# Reshaping a Minibinder for a Glyoxalase-Like Protein

The starting design was a helical minibinder of 75 residues, set against a glyoxalase-like domain-containing protein from Mycobacteriales. Every structure and binding outcome here was computed, and none came from an assay.

Target sequence: MLPACIDHIVISVPELDAGVESFRTLYGLETIGGGRHEGAGTENRIIPLDGSYLELVTVVDASSAAANPFGRLVAYGLEHSIPLTAWVVQVTERSAALSHQHLRRDGVAVDLYGVEEVIGSGDRPFGLVRPAGQAFPGASPAGGYRLVDIQTVASGAEDPASVGEADVALSPVAIRGGRLSAVVLESPDGMSVTLDQHLLEVISR

Starting binder: MSRSYQELVELAEDAADDAPISPEEAERVVVELMEELADSPGPDTREGRRARFETRQELLRLLVAVRRAAREEER

Computed backbone of the complex, before any changes:
Amino acid sequence: MLPACIDHIVISVPELDAGVESFRTLYGLETIGGGRHEGAGTENRIIPLDGSYLELVTVVDASSAAANPFGRLVAYGLEHSIPLTAWVVQVTERSAALSHQHLRRDGVAVDLYGVEEVIGSGDRPFGLVRPAGQAFPGASPAGGYRLVDIQTVASGAEDPASVGEADVALSPVAIRGGRLSAVVLESPDGMSVTLDQHLLEVISR
Amino acid sequence: MSRSYQELVELAEDAADDAPISPEEAERVVVELMEELADSPGPDTREGRRARFETRQELLRLLVAVRRAAREEER
Repeated sequence: MLPACIDHIVISVPELDAGVESFRTLYGLETIGGGRHEGAGTENRIIPLDGSYLELVTVVDASSAAANPFGRLVAYGLEHSIPLTAWVVQVTERSAALSHQHLRRDGVAVDLYGVEEVIGSGDRPFGLVRPAGQAFPGASPAGGYRLVDIQTVASGAEDPASVGEADVALSPVAIRGGRLSAVVLESPDGMSVTLDQHLLEVISR
Repeated sequence: MSRSYQELVELAEDAADDAPISPEEAERVVVELMEELADSPGPDTREGRRARFETRQELLRLLVAVRRAAREEER
């Protein structure tokens, strides 16, 4: 069972329009919204799910992406063929112990915590604080897919299912799960779609 | 173009089984089928959505097989 605090999955794709079309044709997953992350060198499209979402993201300006943690995370995923790049949890508190950045799109910013700490390792999520009143793509009515499982390969002795909702709300650093290997979506009709690290590499080319 | 689904699946399976068409041709066939499926409305019933889902899953398996075969030929 996934904690209710999962915000989204970061999926790095080499070219955004091609990634959007691949998800539509290969998985039947439609995108909405998205756009440039102002000054961060990345651009995304959103696949809303019931209670969370998928972020298809790429680097559109290498210099800007190299200058900030999120841009470097996406660039790392692209460079090393890690399309399931990161998972993101909603957190309620600022953390002085973790890296921090604003990520801005359409004039509205979210705060990200712990992004620097997961570049390369990918063994835990990073945190997101969303401003009150900002639309949450996962708040759409039921009728779409729901994220029902996050699968990881152990990078150490950690159990991927060891963290509860209360622990996540306190700090993303308390979550240890290992590197993403797959995420599982389930339709309202009970049919499962698995987005597998290896399969995504094959379909991305 | 309006190839039967059965005909296109047979072409893709032939490429995966070392048939006379190239993996590149088989890939185009599978991608074309997936695009046709994505662009075609199906019945908006549980059964119709299940049938479309199952078809998409089969095509995805074929695409993976074909792309793996293409990689091995390039070696």

The binder met the target with its second and third helices. On helix 2, Met34 and Ala38 rested against target Thr25, while Asp39 and Glu27 formed salt bridges with target Arg24 and Arg205, respectively. On helix 3, Arg49 paired with target Asp189, and Arg50 and Phe53 covered target Met191. Further along, Arg56 and Leu60 lay over target Leu26 and Tyr27, and Val64 and Arg67 reached the target helix bearing Leu199 and Val202.

## The target's Met191 strand and the charged rim

Predicted binding dropped when the binder was given Arg50 to His and Phe53 to Met. Both original side chains had leaned on target Met191, with Phe53 also reaching target Ser192. The variant could not be placed reliably. Losing a broad aromatic face may have hurt, but the mutations were not tested separately.

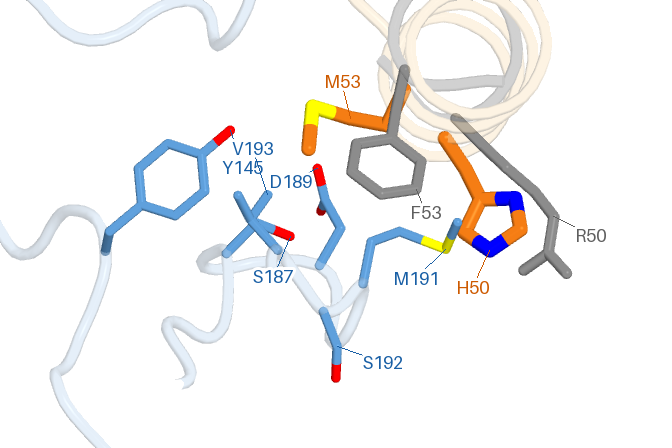
Arg50 to His and Phe53 to Met near target Met191 and Ser192, with old side chains gray, new ones orange and target residues blue. Throughout, dashed lines are the polar contacts of just the one model drawn; the text follows the consensus of the predictions, so the two can differ.

In the variant with Asp39 to Thr and Arg46 to His, modelled binding was weaker than in the starting design. Arg46 had only grazed target Asp189, whereas Asp39 had paired with target Arg24. No dependable pose emerged, but neutral threonine cannot form that salt bridge, a plausible cost.

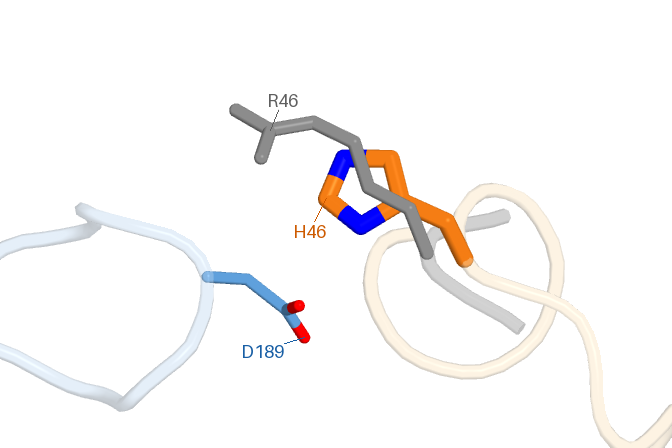
Arg46 to His beside target Asp189.

The binder was next modified through Glu27 to Trp and Arg50 to Tyr, and its computed affinity fell. Bulky rings replaced the partners of target Arg205 and Met191. With the new placement uncertain, neither could be singled out, and the starting design remained the best so far.

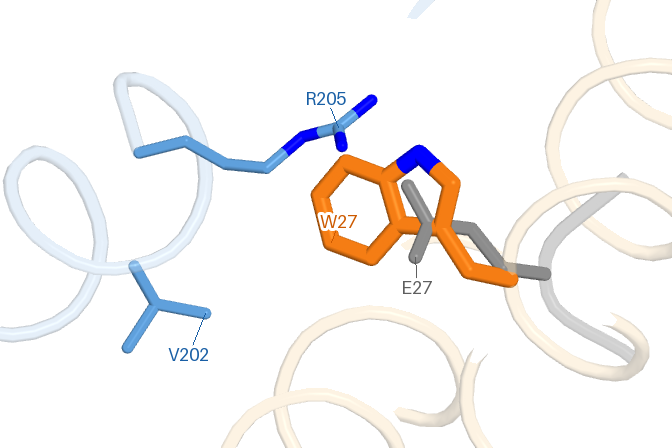
Glu27 to Trp, overlaid on the earlier pose near target Val202 and Arg205.

## From target Asp189 to Val202

Arg46 to Tyr and Val64 to Glu raised predicted binding. Tyr46 settled against target Asp189, which arginine had hardly reached, and position 64 traded target Leu199 for Val202. A flat ring and a longer side chain may each have fitted better, although contacts were lost elsewhere, including that of Met34 with target Thr25. Both mutations were kept.

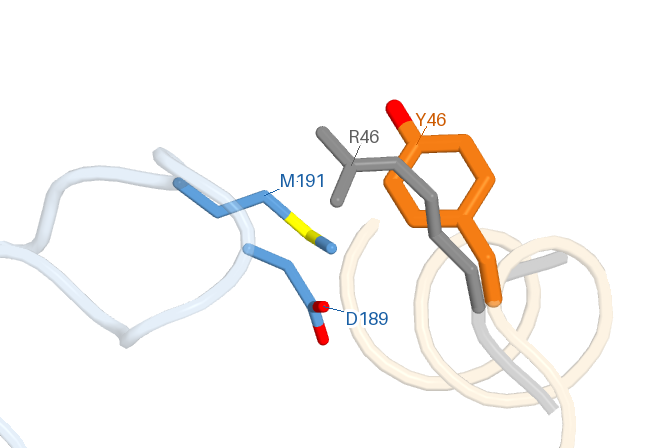
Arg46 to Tyr near target Asp189 and Met191.

Given Glu32 to Arg and Glu64 to Val, expected binding dropped sharply. Glu32 had made no lasting target contact, Glu64 had touched target Val202, and the variant had no trustworthy pose. Valine had been compatible with the starting interface, so the charge reversal at position 32 may have contributed.

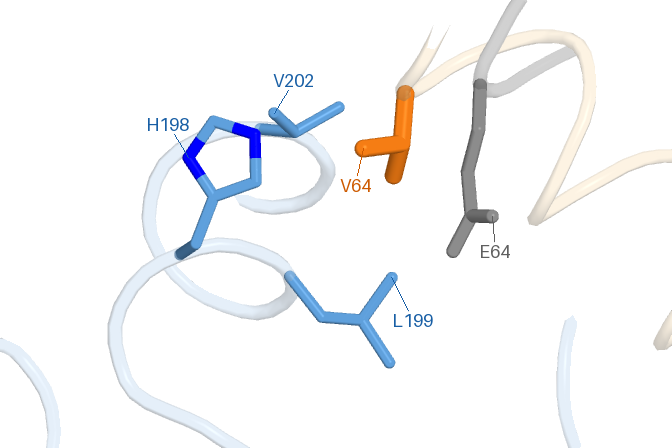
Glu64 to Val near target His198, Leu199 and Val202.

## Binder helix 2 and the target's Glu21 to Gly28 stretch

In the Pro23 to Leu variant, the predicted bond with the target was stronger than in the best design so far. Neither residue held a steady contact, but distant binder Arg71 now lay against target Glu201 and hydrogen-bonded to its backbone. Leucine suits helices and may have adjusted helix 2, though the contacts did not establish a cause. Leu23 was carried forward.

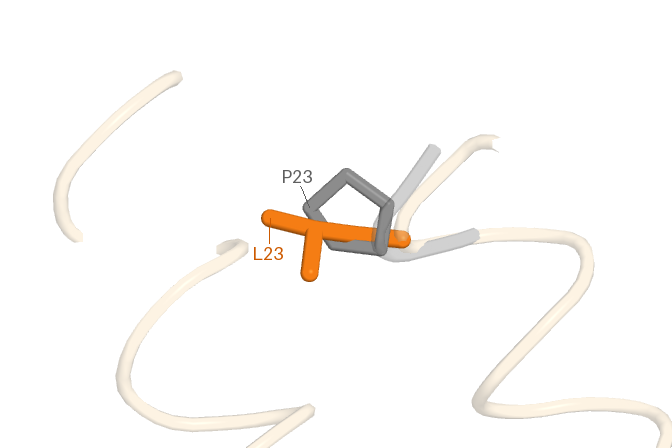
Pro23 to Leu, with no target residue near enough to draw.

With Arg56 to Trp and Ala70 to Val, computed affinity fell steeply, and the binder's placement became uncertain. Ala70 had not engaged the target, whereas Arg56 had stretched across target Leu26, Tyr27 and Gly28. A rigid indole may have been unable to follow the path of that flexible side chain.

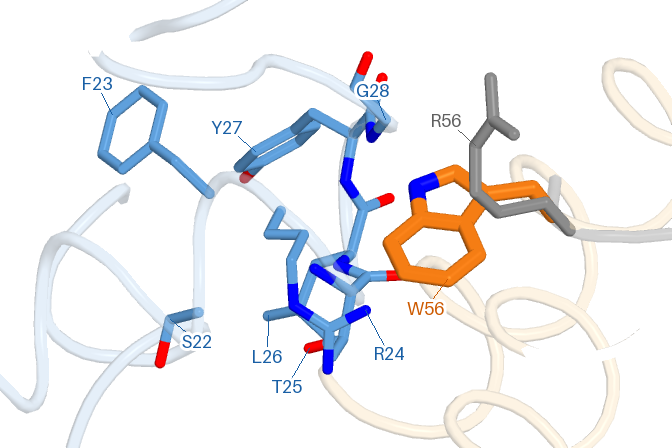
Arg56 to Trp, overlaid on the earlier pose near target Leu26, Tyr27 and Gly28.

Glu35 to Arg and Arg67 to Trp raised modelled binding. Glu35 had sat near another negative charge, target Glu21. Arginine turned that likely repulsion into a salt bridge and also touched target Thr25. At position 67, a hydrogen bond to the backbone of target Val202 gave way to packing against target Leu199, Val202 and Ile203, a hydrophobic patch suited to a large ring. Either mutation could have driven the gain, and both were retained.

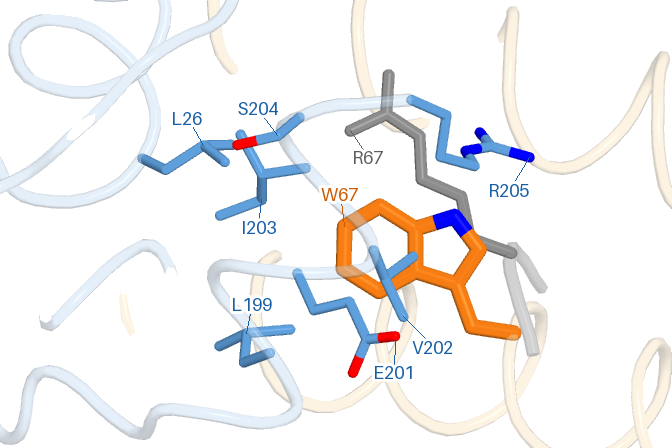
Arg67 to Trp near target Leu199, Val202 and Ile203.

Predicted binding, given Asp39 to Pro, dropped greatly. The salt bridge to target Arg24 vanished, the binder shifted, and Arg35 lost its pairing with target Glu21. Proline lacks both a charge and a backbone amide hydrogen, so it may have removed an anchor and distorted helix 2 at once.

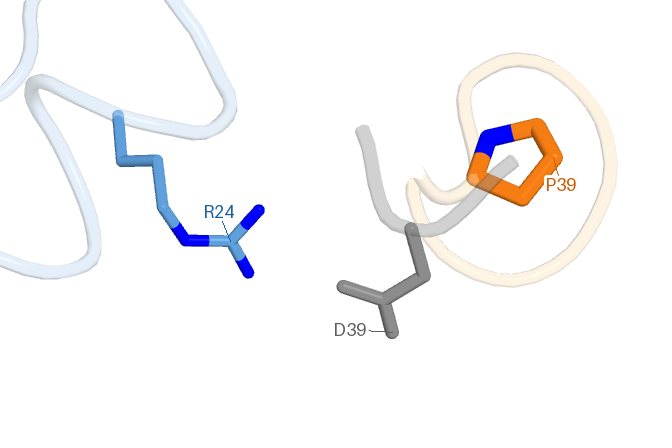
Asp39 to Pro beside target Arg24.

## Around target Thr25, Leu26 and Tyr27

In the design with Phe53 to Leu and Leu60 to Trp, expected binding was far weaker than in the best design so far, and no reliable pose was found. Phe53 had covered target Met191 and Ser192, while Leu60 had nestled among target Leu26, Tyr27 and Leu199. The pair may have underfilled one site and crowded the other.

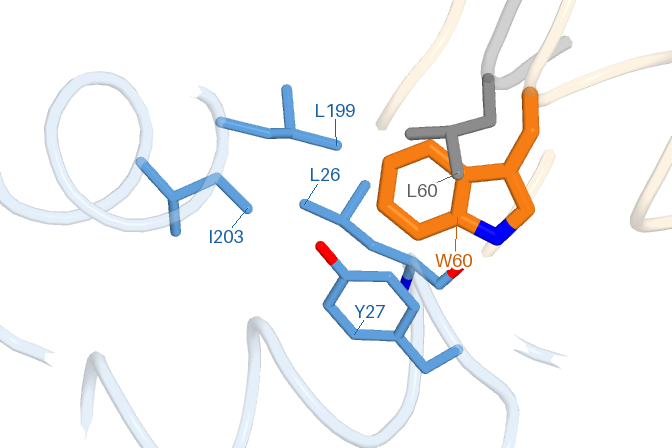
Leu60 to Trp, overlaid on the earlier pose near target Leu26, Tyr27 and Leu199.

The binder was then altered through Ala38 to Leu and Leu63 to His, and its predicted affinity fell heavily. Ala38 had sat against target Thr25, and Leu63 had brushed target Leu26. Extra bulk at the first site or polarity at the second could have been responsible, but the pose was too uncertain to tell.

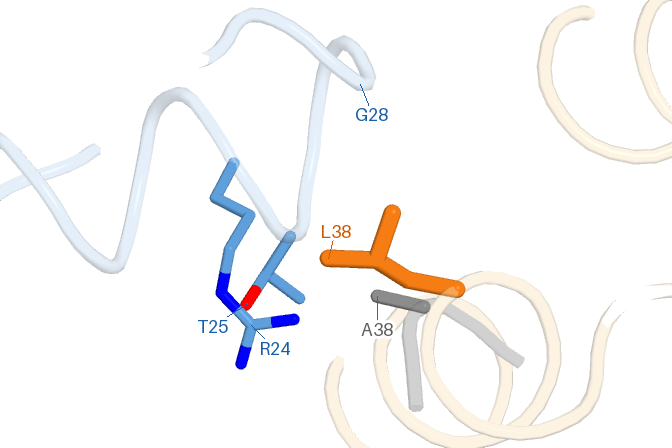
Ala38 to Leu near target Arg24, Thr25 and Gly28.

Glu27 to Asn and Leu60 to Ile greatly lowered computed binding. Position 27 now had no stable target contact with either side chain. Ile60 merely skimmed target Leu26 and Leu199 and no longer reached target Tyr27, whose backbone also lost its hydrogen bond from Arg56. Isoleucine matches leucine in size but branches nearer the backbone, suggesting that shape mattered here.

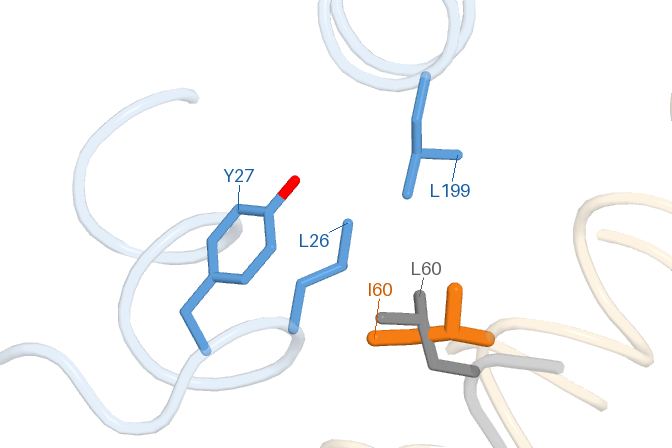
Leu60 to Ile near target Leu26, Tyr27 and Leu199.

Given Ala38 to Ser and Tyr46 to Met, modelled binding dropped steeply. Ser38 and Arg50 gained hydrogen bonds to the target backbone, at Arg24 and Asp189 respectively. However, Met46 scarcely reached target Asp189, and Arg56 lost its hydrogen bond to target Tyr27. New hydrogen bonds must repay the cost of displacing water, and these apparently did not offset the losses.

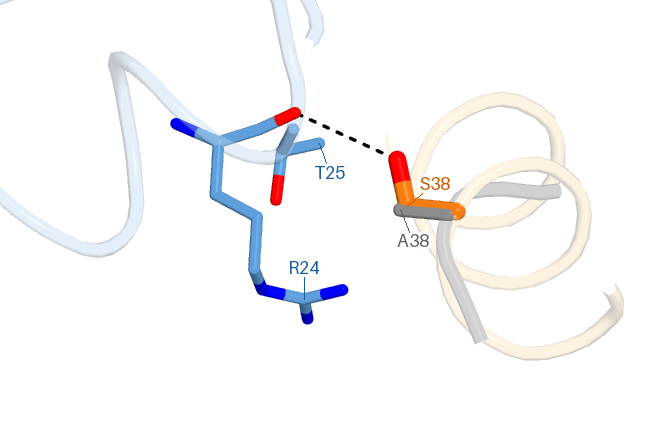
Ala38 to Ser beside target Arg24 and Thr25.

## Where binder helix 3 met target Tyr27 and Met191

In the variant with Glu27 to Gln and Arg56 to Met, predicted binding was much weaker than in the best design so far, with no convincing pose. Glu27 had lacked a steady partner, but Arg56 had lain along target Leu26 to Gly28 and bonded to the backbone there. Methionine can mimic that packing, but its side chain cannot donate a hydrogen bond, which may explain the loss.

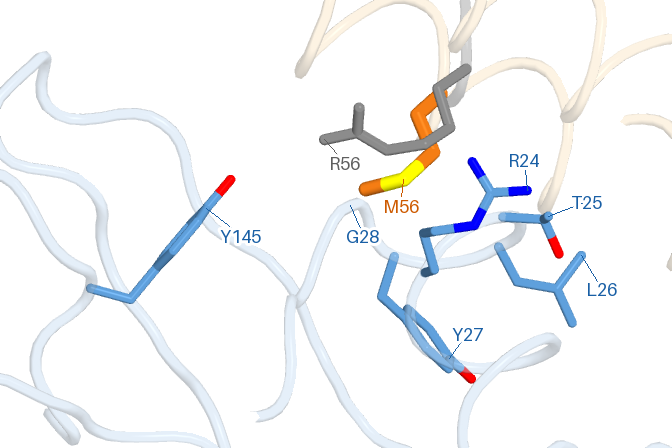
Arg56 to Met, overlaid on the earlier pose near target Leu26, Tyr27 and Gly28.

Val29 to Thr and Arg50 to Val raised expected binding, and both were kept. Position 29 made no lasting target contact before or after. Val50 preserved the contact with target Met191, and Phe53 extended to target Val193, though Ala38 left target Thr25 and Arg71 approached the like charge of target Arg205. A compact nonpolar residue may have let helix 3 sit better on the strand.

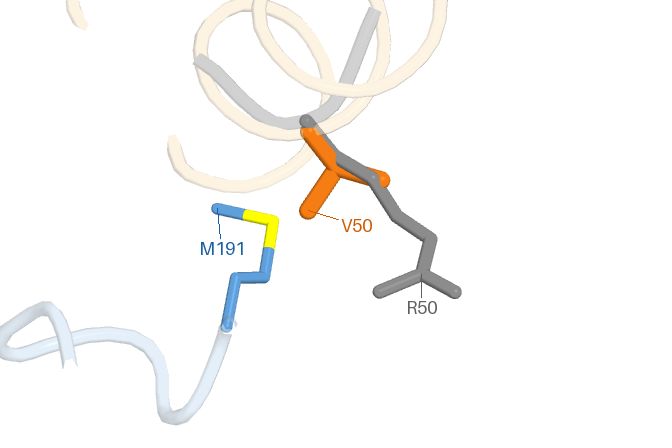
Arg50 to Val beside target Met191.

## The whole interface

That design was the best overall, with a confidently modelled interface and far better predicted binding than the start.

Final binder: MSRSYQELVELAEDAADDAPISLEEAERTVVELMRELADSPGPDTYEGRVARFETRQELLRLLEAVWRAAREEER

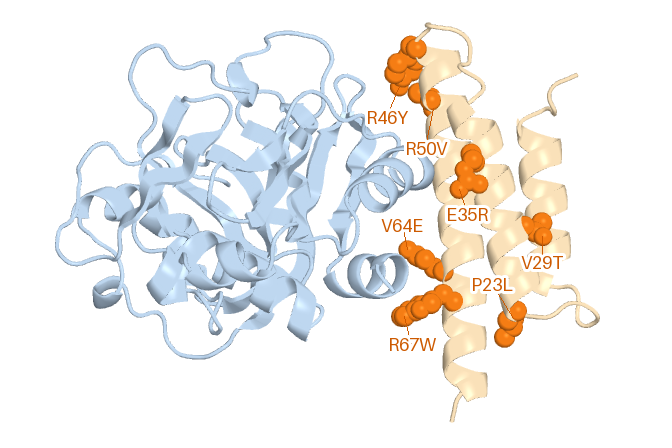
The final complex, with the target pale blue, the binder pale orange and side chains that differ from the start as orange spheres.

At the centre, the predictions favored the shape of Leu60 against target Tyr27 and Leu199, and the long, hydrogen-bonding Arg56 along target Leu26 to Gly28. On either side, they favored aromatic Phe53 and compact Val50 over target Met191, and Glu64 and bulky Trp67 against target Leu199 and Val202. At the rim, they favored complementary charges: Arg35 for target Glu21, Asp39 for target Arg24, and Arg49, with the Tyr46 ring alongside, for target Asp189. Away from the interface, leucine was preferred to proline at binder position 23.

The predictions argued against proline at binder position 39. Less certainly, because the mutations came in pairs, they also disfavored replacing Glu27, Phe53, Arg56 or Leu60, or making Ala38 larger or polar.